The target is an SprT-like domain-containing protein.

Target sequence: MKVTLEYVERKFAEFNDLMFEGKLKPLPFRLSRARTFLGMVRYKRKRKLFGGWHYSDFQFVISCLYDMPENEVEDTIIHEMIHYWIFSNQMQDNKPHGNLFCGKMEEINRRFGRHLTVTHTKTEADLSNDREIRRHLICISKIKDSDVLGITIASKTKLFMLWDELPKVRQVAECAWYVSTDPFFNRFPRASSLKIYRISKEDLDAHRHDFKPLVRMGDTIMVGRQ

Starting nanobody, numbered sequentially like the target: EVQLVESGGGLVQPGGSLRLSCAASGFTVSSRGMSWVRQAPGKGLEWIGTIYTGGSTKYNPSLKSLVTISRDNSKNTLYLQMNSLRAEDTATYYCAATEGPDDTDGIVFIYYWGQGTTVTVSS

Backbone model:
């Protein structure tokens, strides 16, 4: 579905009445085209004198980038409303999806027949609908003594650090670097640190036809000829 | 369409000099980072040097005393001057360009290559 600001405001009001006794205060709503989340509650926080945090200046942000089923958009809104309920009531959970979050989530699932999860991740349909053309700097790693393949997407600023450090990872047998614009690779986060994500051989083989090898010569990267 | 055509290769005696040319089309040579790279038979690619959009140059330290990169904007042409050639300089020489002007510092991504011109240094 197409997510609009009017839709989000209407659903927030509906779910507030049904699930939160109408007690959640109105807040600014925004749509985002960011790729890193489906929804979030933004806030400011100040440390309290005897520990804990005071939360203020809330914003309710829902992604409009993906064409999701309505039930998934609703679950995203409800998930973020649970966070808002915790923060706006100045409650202190033991972690972001801790005892308070899970307790409210389980209550909502039981009372309203929903399937909320603590995982706030994109579905395969959401990932497949991200068709934006981006240039990906890709390292494919082979894991020692296995058929397991790893993938790392580098930002330009982290490329040389990752280039130097990935081969040193004890479990990595070999690395190779590529560039691609295949939208399939939009699903992987850009690494800010030394991280390797799993990729199946089937997915890699289905999406590697436009790979161009990268060859490093000092501060210069040569892209394979075409 | 970006095209790069190298010329000026051939047979040269050890100790000799040679100037390679690269005719560019589809862009202005001063609007991109331009590089020379080479590949000896059975060997990997070796970066020779880069001239940046502002006209500054950087060279492979092992080749710096032997090579000079220049350009002629009126002819839309990049040059590689090579001196004191040795048998180990026998290679295919490629002219190369970045995709755009954003490669003036840091990592230089070379997306466009010519077909190359072959230099043979032999007595």
């Amino acid at each position: 579905m197409k997510v609009t600001l009017e839709y989000v405001e209407r659903k927030f009001a509906e779910f507030n009445d049904l699930m939160f006794e109408g007690k959640l205060k109105p807040l600014p709503f925004r749509l985002s085209r960011a790729r890193t989340f489906l929804g979030m509650v933004r806030y400011k926080r100040k440390r309290k004198l005897f520990g804990g945090w005071h939360y203020s200046d809330f914003q309710f942000v829902i992604s409009c980038l993906y064409d999701m089923p309505e039930n998934e958009v609703e679950d995203t809104i409800i998930h973020e409303m649970i966070h808002y309920w915790i923060f706006s009531n100045q409650m202190q959970d033991n972690k972001p999806h801790g005892n308070l979050f899970c307790g409210k989530m389980e209550e909502i699932n039981r009372r309203f027949g929903r399937h909320l999860t603590v995982t706030h991740t994109k579905t395969e349909a959401d990932l497949s609908n991200d068709r934006e053309i981006r240039r990906h700097l890709i390292c494919i790693s082979k894991i020692k003594d296995s058929d397991v393949l790893g993938i790392t997407i580098a930002s330009k600023t982290k490329l040389f650090m990752l280039w130097d450090e990935l081969p040193k990872v004890r479990q990595v047998a070999e690395c190779a670097w590529y560039v691609s614009t295949d939208p399939f690779f939009n699903r992987f986060p850009r690494a800010s640190s030394l991280k390797i994500y799993r990729i199946s051989k089937e997915d890699l083989d289905a999406h590697r036809h436009d790979f161009k090898p990268l060859v490093r010569m000092g501060d210069t990267i040569m892209v394979g000829r075409q | 369409e970006v095209q790069l055509v190298e010329s000026g290769g051939g047979l040269v005696q050890p100790g000799g000099s040679l100037r390679l040319s690269c005719a560019a089309s589809g862009f202005t040579v001063s609007s991109r980072g331009m590089s020379w790279v080479r590949q000896a038979p059975g060997k990997g690619l070796e970066w020779i040097g880069t001239i940046y959009t502002g006209g500054s140059t950087k060279y492979n330290p092992s080749l710096k005393s032997l090579v000079t990169i220049s350009r002629d904007n009126s002819k839309n042409t990049l040059y590689l001057q090579m001196n004191s050639l040795r048998a180990e300089d026998t290679a295919t020489y490629y002219c190369a360009a970045t995709e755009g002007p954003d490669d003036t510092d840091g990592i230089v991504f070379i997306y466009y290559w010519g077909q190359g011109t072959t230099v043979t240094v032999s007595s």

Every structure and binding effect described here is computed, and none has been measured.

What happens when the binder's CDR3 loop takes the substitution Ile107Pro? The calculation favors it, and it becomes the running best. Proline keeps the isoleucine's packing against the target's helical Lys156, Leu159 and Phe160 but loses Ile221, while binder Val37 gains target Met217. Proline restricts the backbone, so it may hold the loop in a shape that suits this helix.

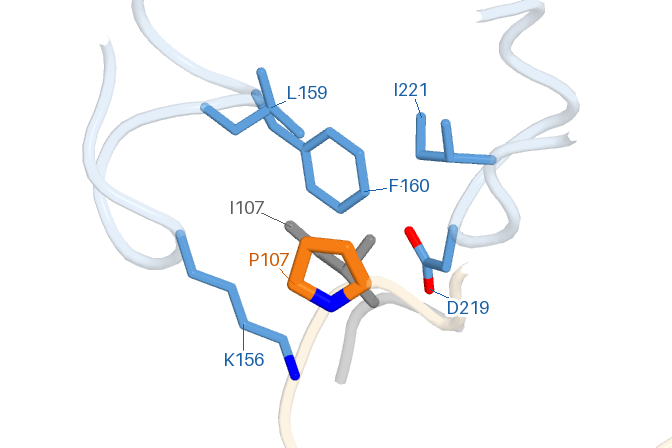
Ile107Pro, with the old side chain in gray, the new one in orange, and target Lys156, Leu159, Phe160, Asp219 and Ile221 in blue. Dashes in these pictures mark polar contacts in a single prediction; the text goes by what most predictions agree on, which may be fewer bonds.

Does Thr98Ala, near the start of CDR3, make a difference? It gives a poorer predicted binder, so threonine stays. Neither residue touches the target steadily. Elsewhere, binder Tyr94 gains target Arg225, but Val37 and Pro107 lose target Met217 and Leu159, respectively. Threonine may support the loop from within, though no direct contact explains the result.

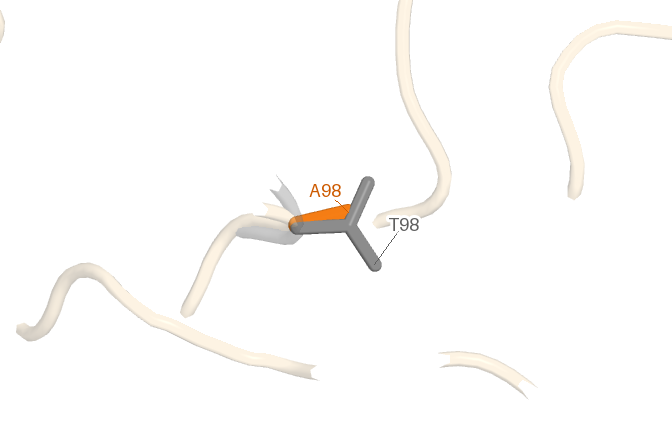
Thr98Ala, with the old binder overlaid on the new pose and no target residue near enough to draw.

Can methionine stand in for a CDR3 ring, as in Phe109Met? Predicted binding is about the same, and the running best stands. The flexible chain keeps target Lys156 and Ile221 but gives up Leu137, Leu159 and Val223, while binder Pro107 regains Ile221. This largely hydrophobic patch apparently does not require an aromatic partner.

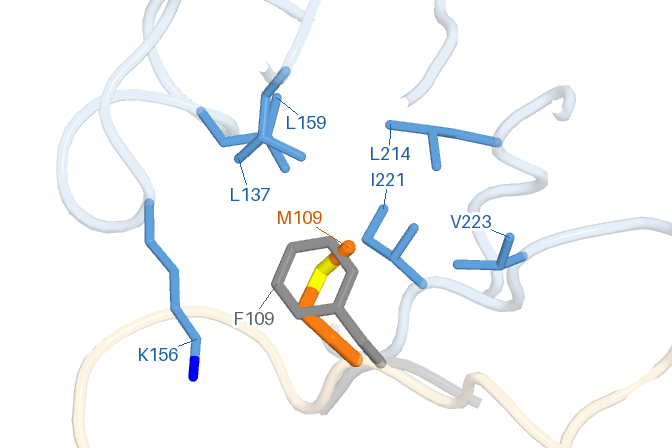
Phe109Met among target Leu137, Lys156, Leu159, Leu214, Ile221 and Val223.

What about adding a ring next door, with Ile110Phe? This substitution is predicted to stabilize the complex and is carried forward. The backbone still hydrogen-bonds to that of target Ile221 and Val223, as neighboring strands do in a sheet. The side chain now lies against target Thr220 as well as Met222, and covering more of that strand may account for the gain.

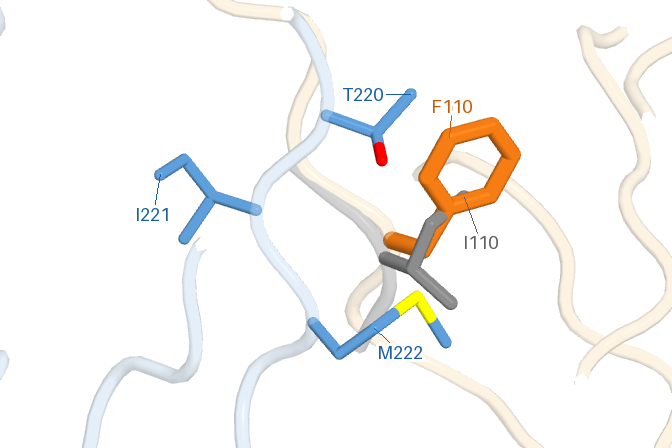
Ile110Phe beside target Thr220, Ile221 and Met222.

How does a shorter acid in CDR3, Glu99Asp, fare? The calculation sees little difference, so glutamate remains. Either acid forms a salt bridge with target Arg135, suggesting that the long arginine accommodates both lengths. In the binder's framework, Tyr94 gains a hydrogen bond to target Arg225 and Leu45 loses target Val215.

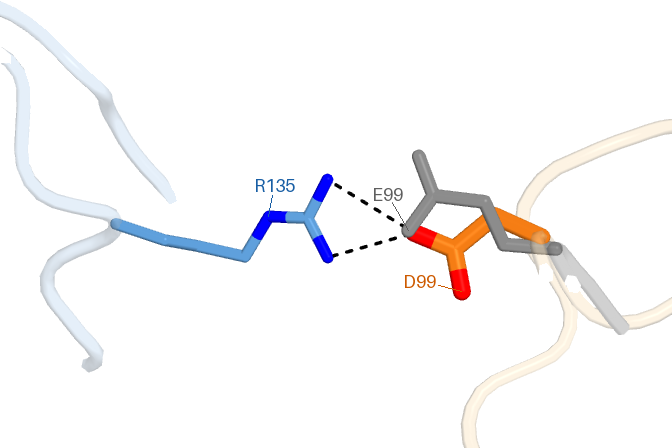
Glu99Asp with target Arg135.

What if a trial pairs Glu99Gln with Val108Ser, both in CDR3? The pair is disfavored by the calculation and set aside. Neutral glutamine turns the salt bridge with target Arg135 into a hydrogen bond. Serine keeps valine's backbone bond to target Ile221 but not the one to Asp219, and binder Pro107 slips off target Leu159. The lost charge or the loss of a strand-favoring valine could be responsible, and this trial cannot separate them.

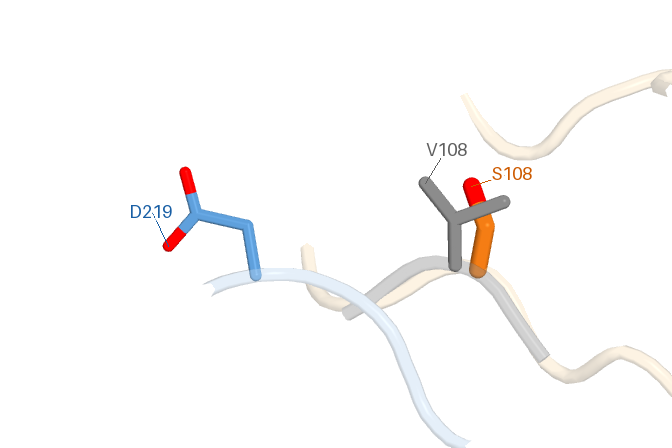
Val108Ser next to target Asp219.

And how does CDR3 take Val108Ala together with Tyr111Glu? They are predicted to destabilize the complex, and neither is kept. Tyrosine both hydrogen-bonds to target Arg135 and rests against it; glutamate forms a salt bridge there instead and still touches Val223. Binder Glu99, however, loses its own bridge, so the acids may be competing for one arginine.

Alanine, like serine, loses the backbone bond to target Asp219, while binder Pro107 trades target Leu159 for Ile221 and binder Leu45 leaves target Val215. The repeated loss at Asp219 hints that valine shapes the backbone, although it is never replaced alone.

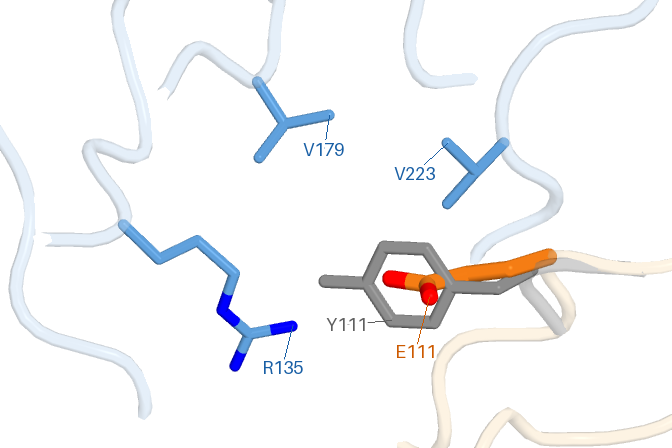
Tyr111Glu with target Arg135, Val179 and Val223.

Does a methyl group in CDR1, from Gly33Ala, change anything? The prediction is essentially level, and glycine stays. Neither residue has a lasting contact with the target. Binder Asp102 gains a salt bridge to target Lys156 and binder Leu45 loses target Val215, with no evident net benefit.

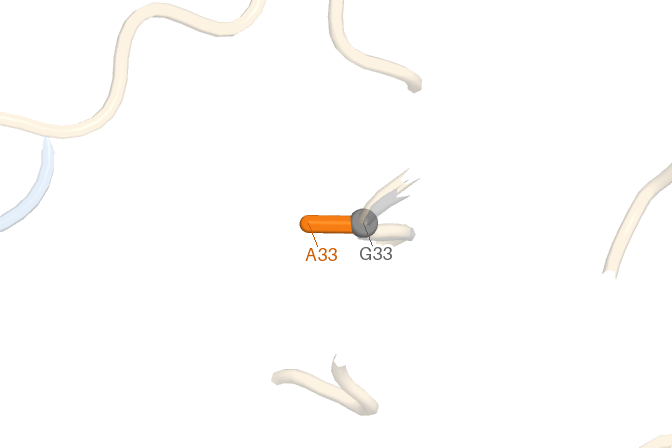
Gly33Ala, with no target residue close enough to show.

What does removing a hydroxyl in CDR3, by Tyr111Phe, do? It yields a comparable predicted binder and is not adopted. The hydrogen bond to target Arg135 disappears, but the ring still rests on Arg135 and Val223. The hydroxyl therefore seems dispensable.

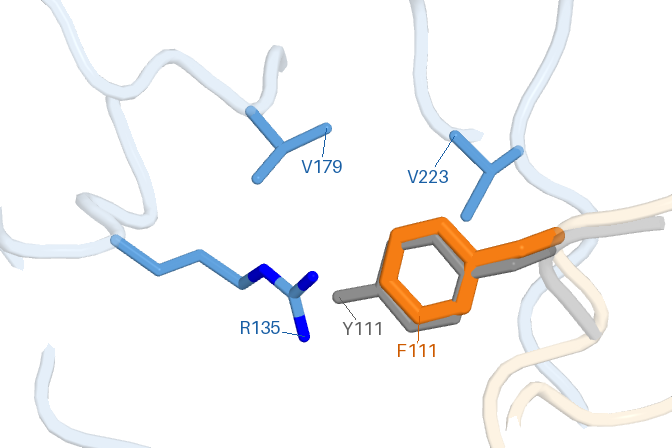
Tyr111Phe alongside target Arg135, Val179 and Val223.

What follows when neighboring CDR3 rings are both replaced, by Phe109Ile and Phe110Met? The result is a better predicted binder and the new running best. Ile109 holds target Leu137 and Ile221 while releasing Lys156, Leu159 and Val223. Met110 keeps the backbone bonds and the packing on target Met222 but leaves Thr220.

Other binder residues step in: Trp47 reaches target Thr220, Leu45 moves from target Val215 to Met222, and Asp102 bridges to target Lys156. Smaller side chains may let the framework settle more snugly, but neither substitution can be credited alone.

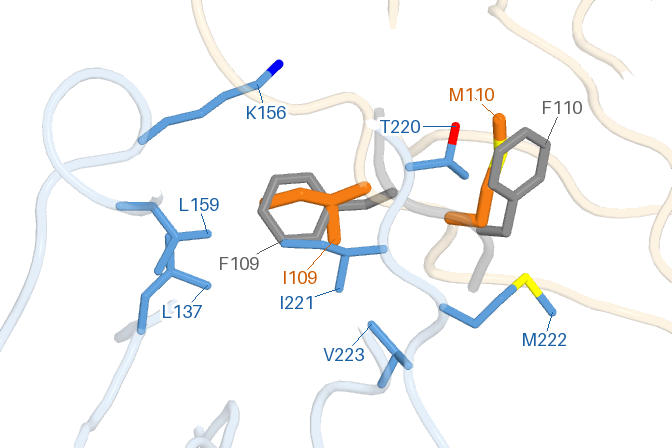
Phe109Ile and Phe110Met with target Leu137, Lys156, Leu159 and Thr220 through Val223.

How does a larger, hydrophobic CDR1 residue, Ser35Leu, compare? The calculation disfavors it, so serine is retained. Serine only grazes target Thr220, whereas leucine presses on Met222. Meanwhile binder Leu45, Trp47 and Asp102 lose the contacts they have just gained, which suggests that the added bulk disturbs the surrounding fit.

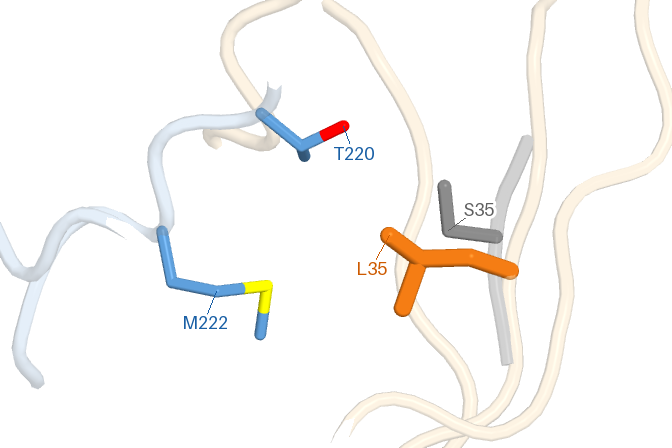
Ser35Leu near target Thr220 and Met222.

Does Glu99Asp behave differently on the present running best? No, predicted binding again hardly moves, and glutamate stays. The salt bridge to target Arg135 survives, reinforcing the idea that either acid will serve.

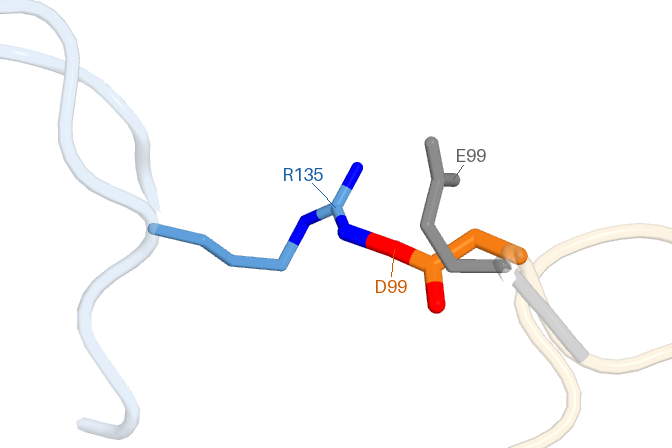
Glu99Asp in this background, with target Arg135.

What about lengthening an acid elsewhere in CDR3, with Asp105Glu? The calculation is indifferent, and the running best is unchanged. Neither acid engages the target consistently, which may be why length matters little. Binder Met110 picks up target Thr220, while binder Asp102 loses its bridge to target Lys156.

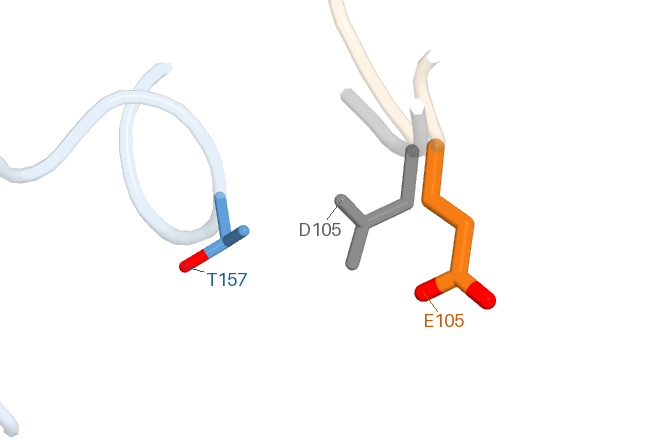
Asp105Glu near target Thr157.

How does the loop respond to Pro107Arg combined with Ile109Met? The combination is predicted to destabilize the complex and is dropped. Arginine keeps target Phe160 and reaches Asp219, but gives up Lys156, Leu159 and Ile221. Methionine touches target Leu137 and Ile221 just as isoleucine does.

Binder Leu45 and Ala96 also come away from target Met222, though new packing appears on target Met217, Thr220 and Gly224. Exchanging a compact ring for a long, charged chain is the likelier cause, but this trial does not isolate it.

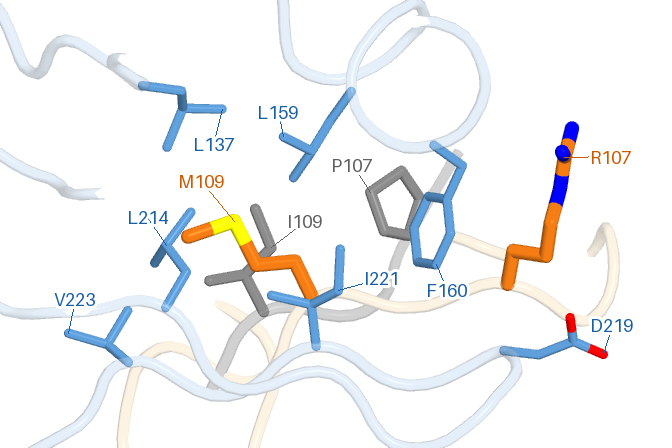
Pro107Arg and Ile109Met with target Leu137, Leu159, Phe160, Leu214, Asp219, Ile221 and Val223.

The best design overall carries Ile107Pro, Phe109Ile and Ile110Met. It is a far better predicted binder than the start, with an interface modelled at moderate confidence.

Final sequence: EVQLVESGGGLVQPGGSLRLSCAASGFTVSSRGMSWVRQAPGKGLEWIGTIYTGGSTKYNPSLKSLVTISRDNSKNTLYLQMNSLRAEDTATYYCAATEGPDDTDGPVIMYYWGQGTTVTVSS

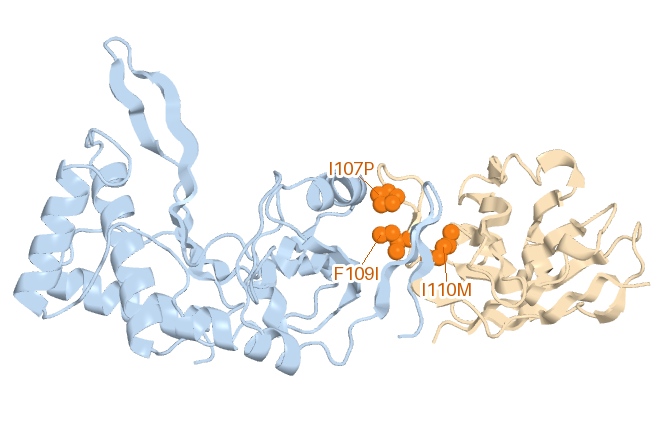
The final complex, with the target in pale blue, the binder in pale orange, and the side chains from Ile107Pro, Phe109Ile and Ile110Met as orange spheres.

So what does this target want from a binder? The predictions favor a CDR3 whose backbone, at positions 108 and 110, pairs with target Asp219, Ile221 and Val223. Along that stretch they favor nonpolar side chains: proline at 107 against the helix, valine at 108, and isoleucine at 109 together with methionine at 110. Target Arg135 is served by either acid at binder position 99 and by tyrosine or phenylalanine at 111. The binder's framework residues Val37, Leu45, Trp47 and Trp113 complete the hydrophobic cover over target Met217 and Met222.

The predictions argue against leucine at binder position 35 and alanine at 98. With less certainty, because these changes come in pairs, they also discourage removing the charge at 99, shrinking Val108, and placing arginine at 107 or glutamate at 111.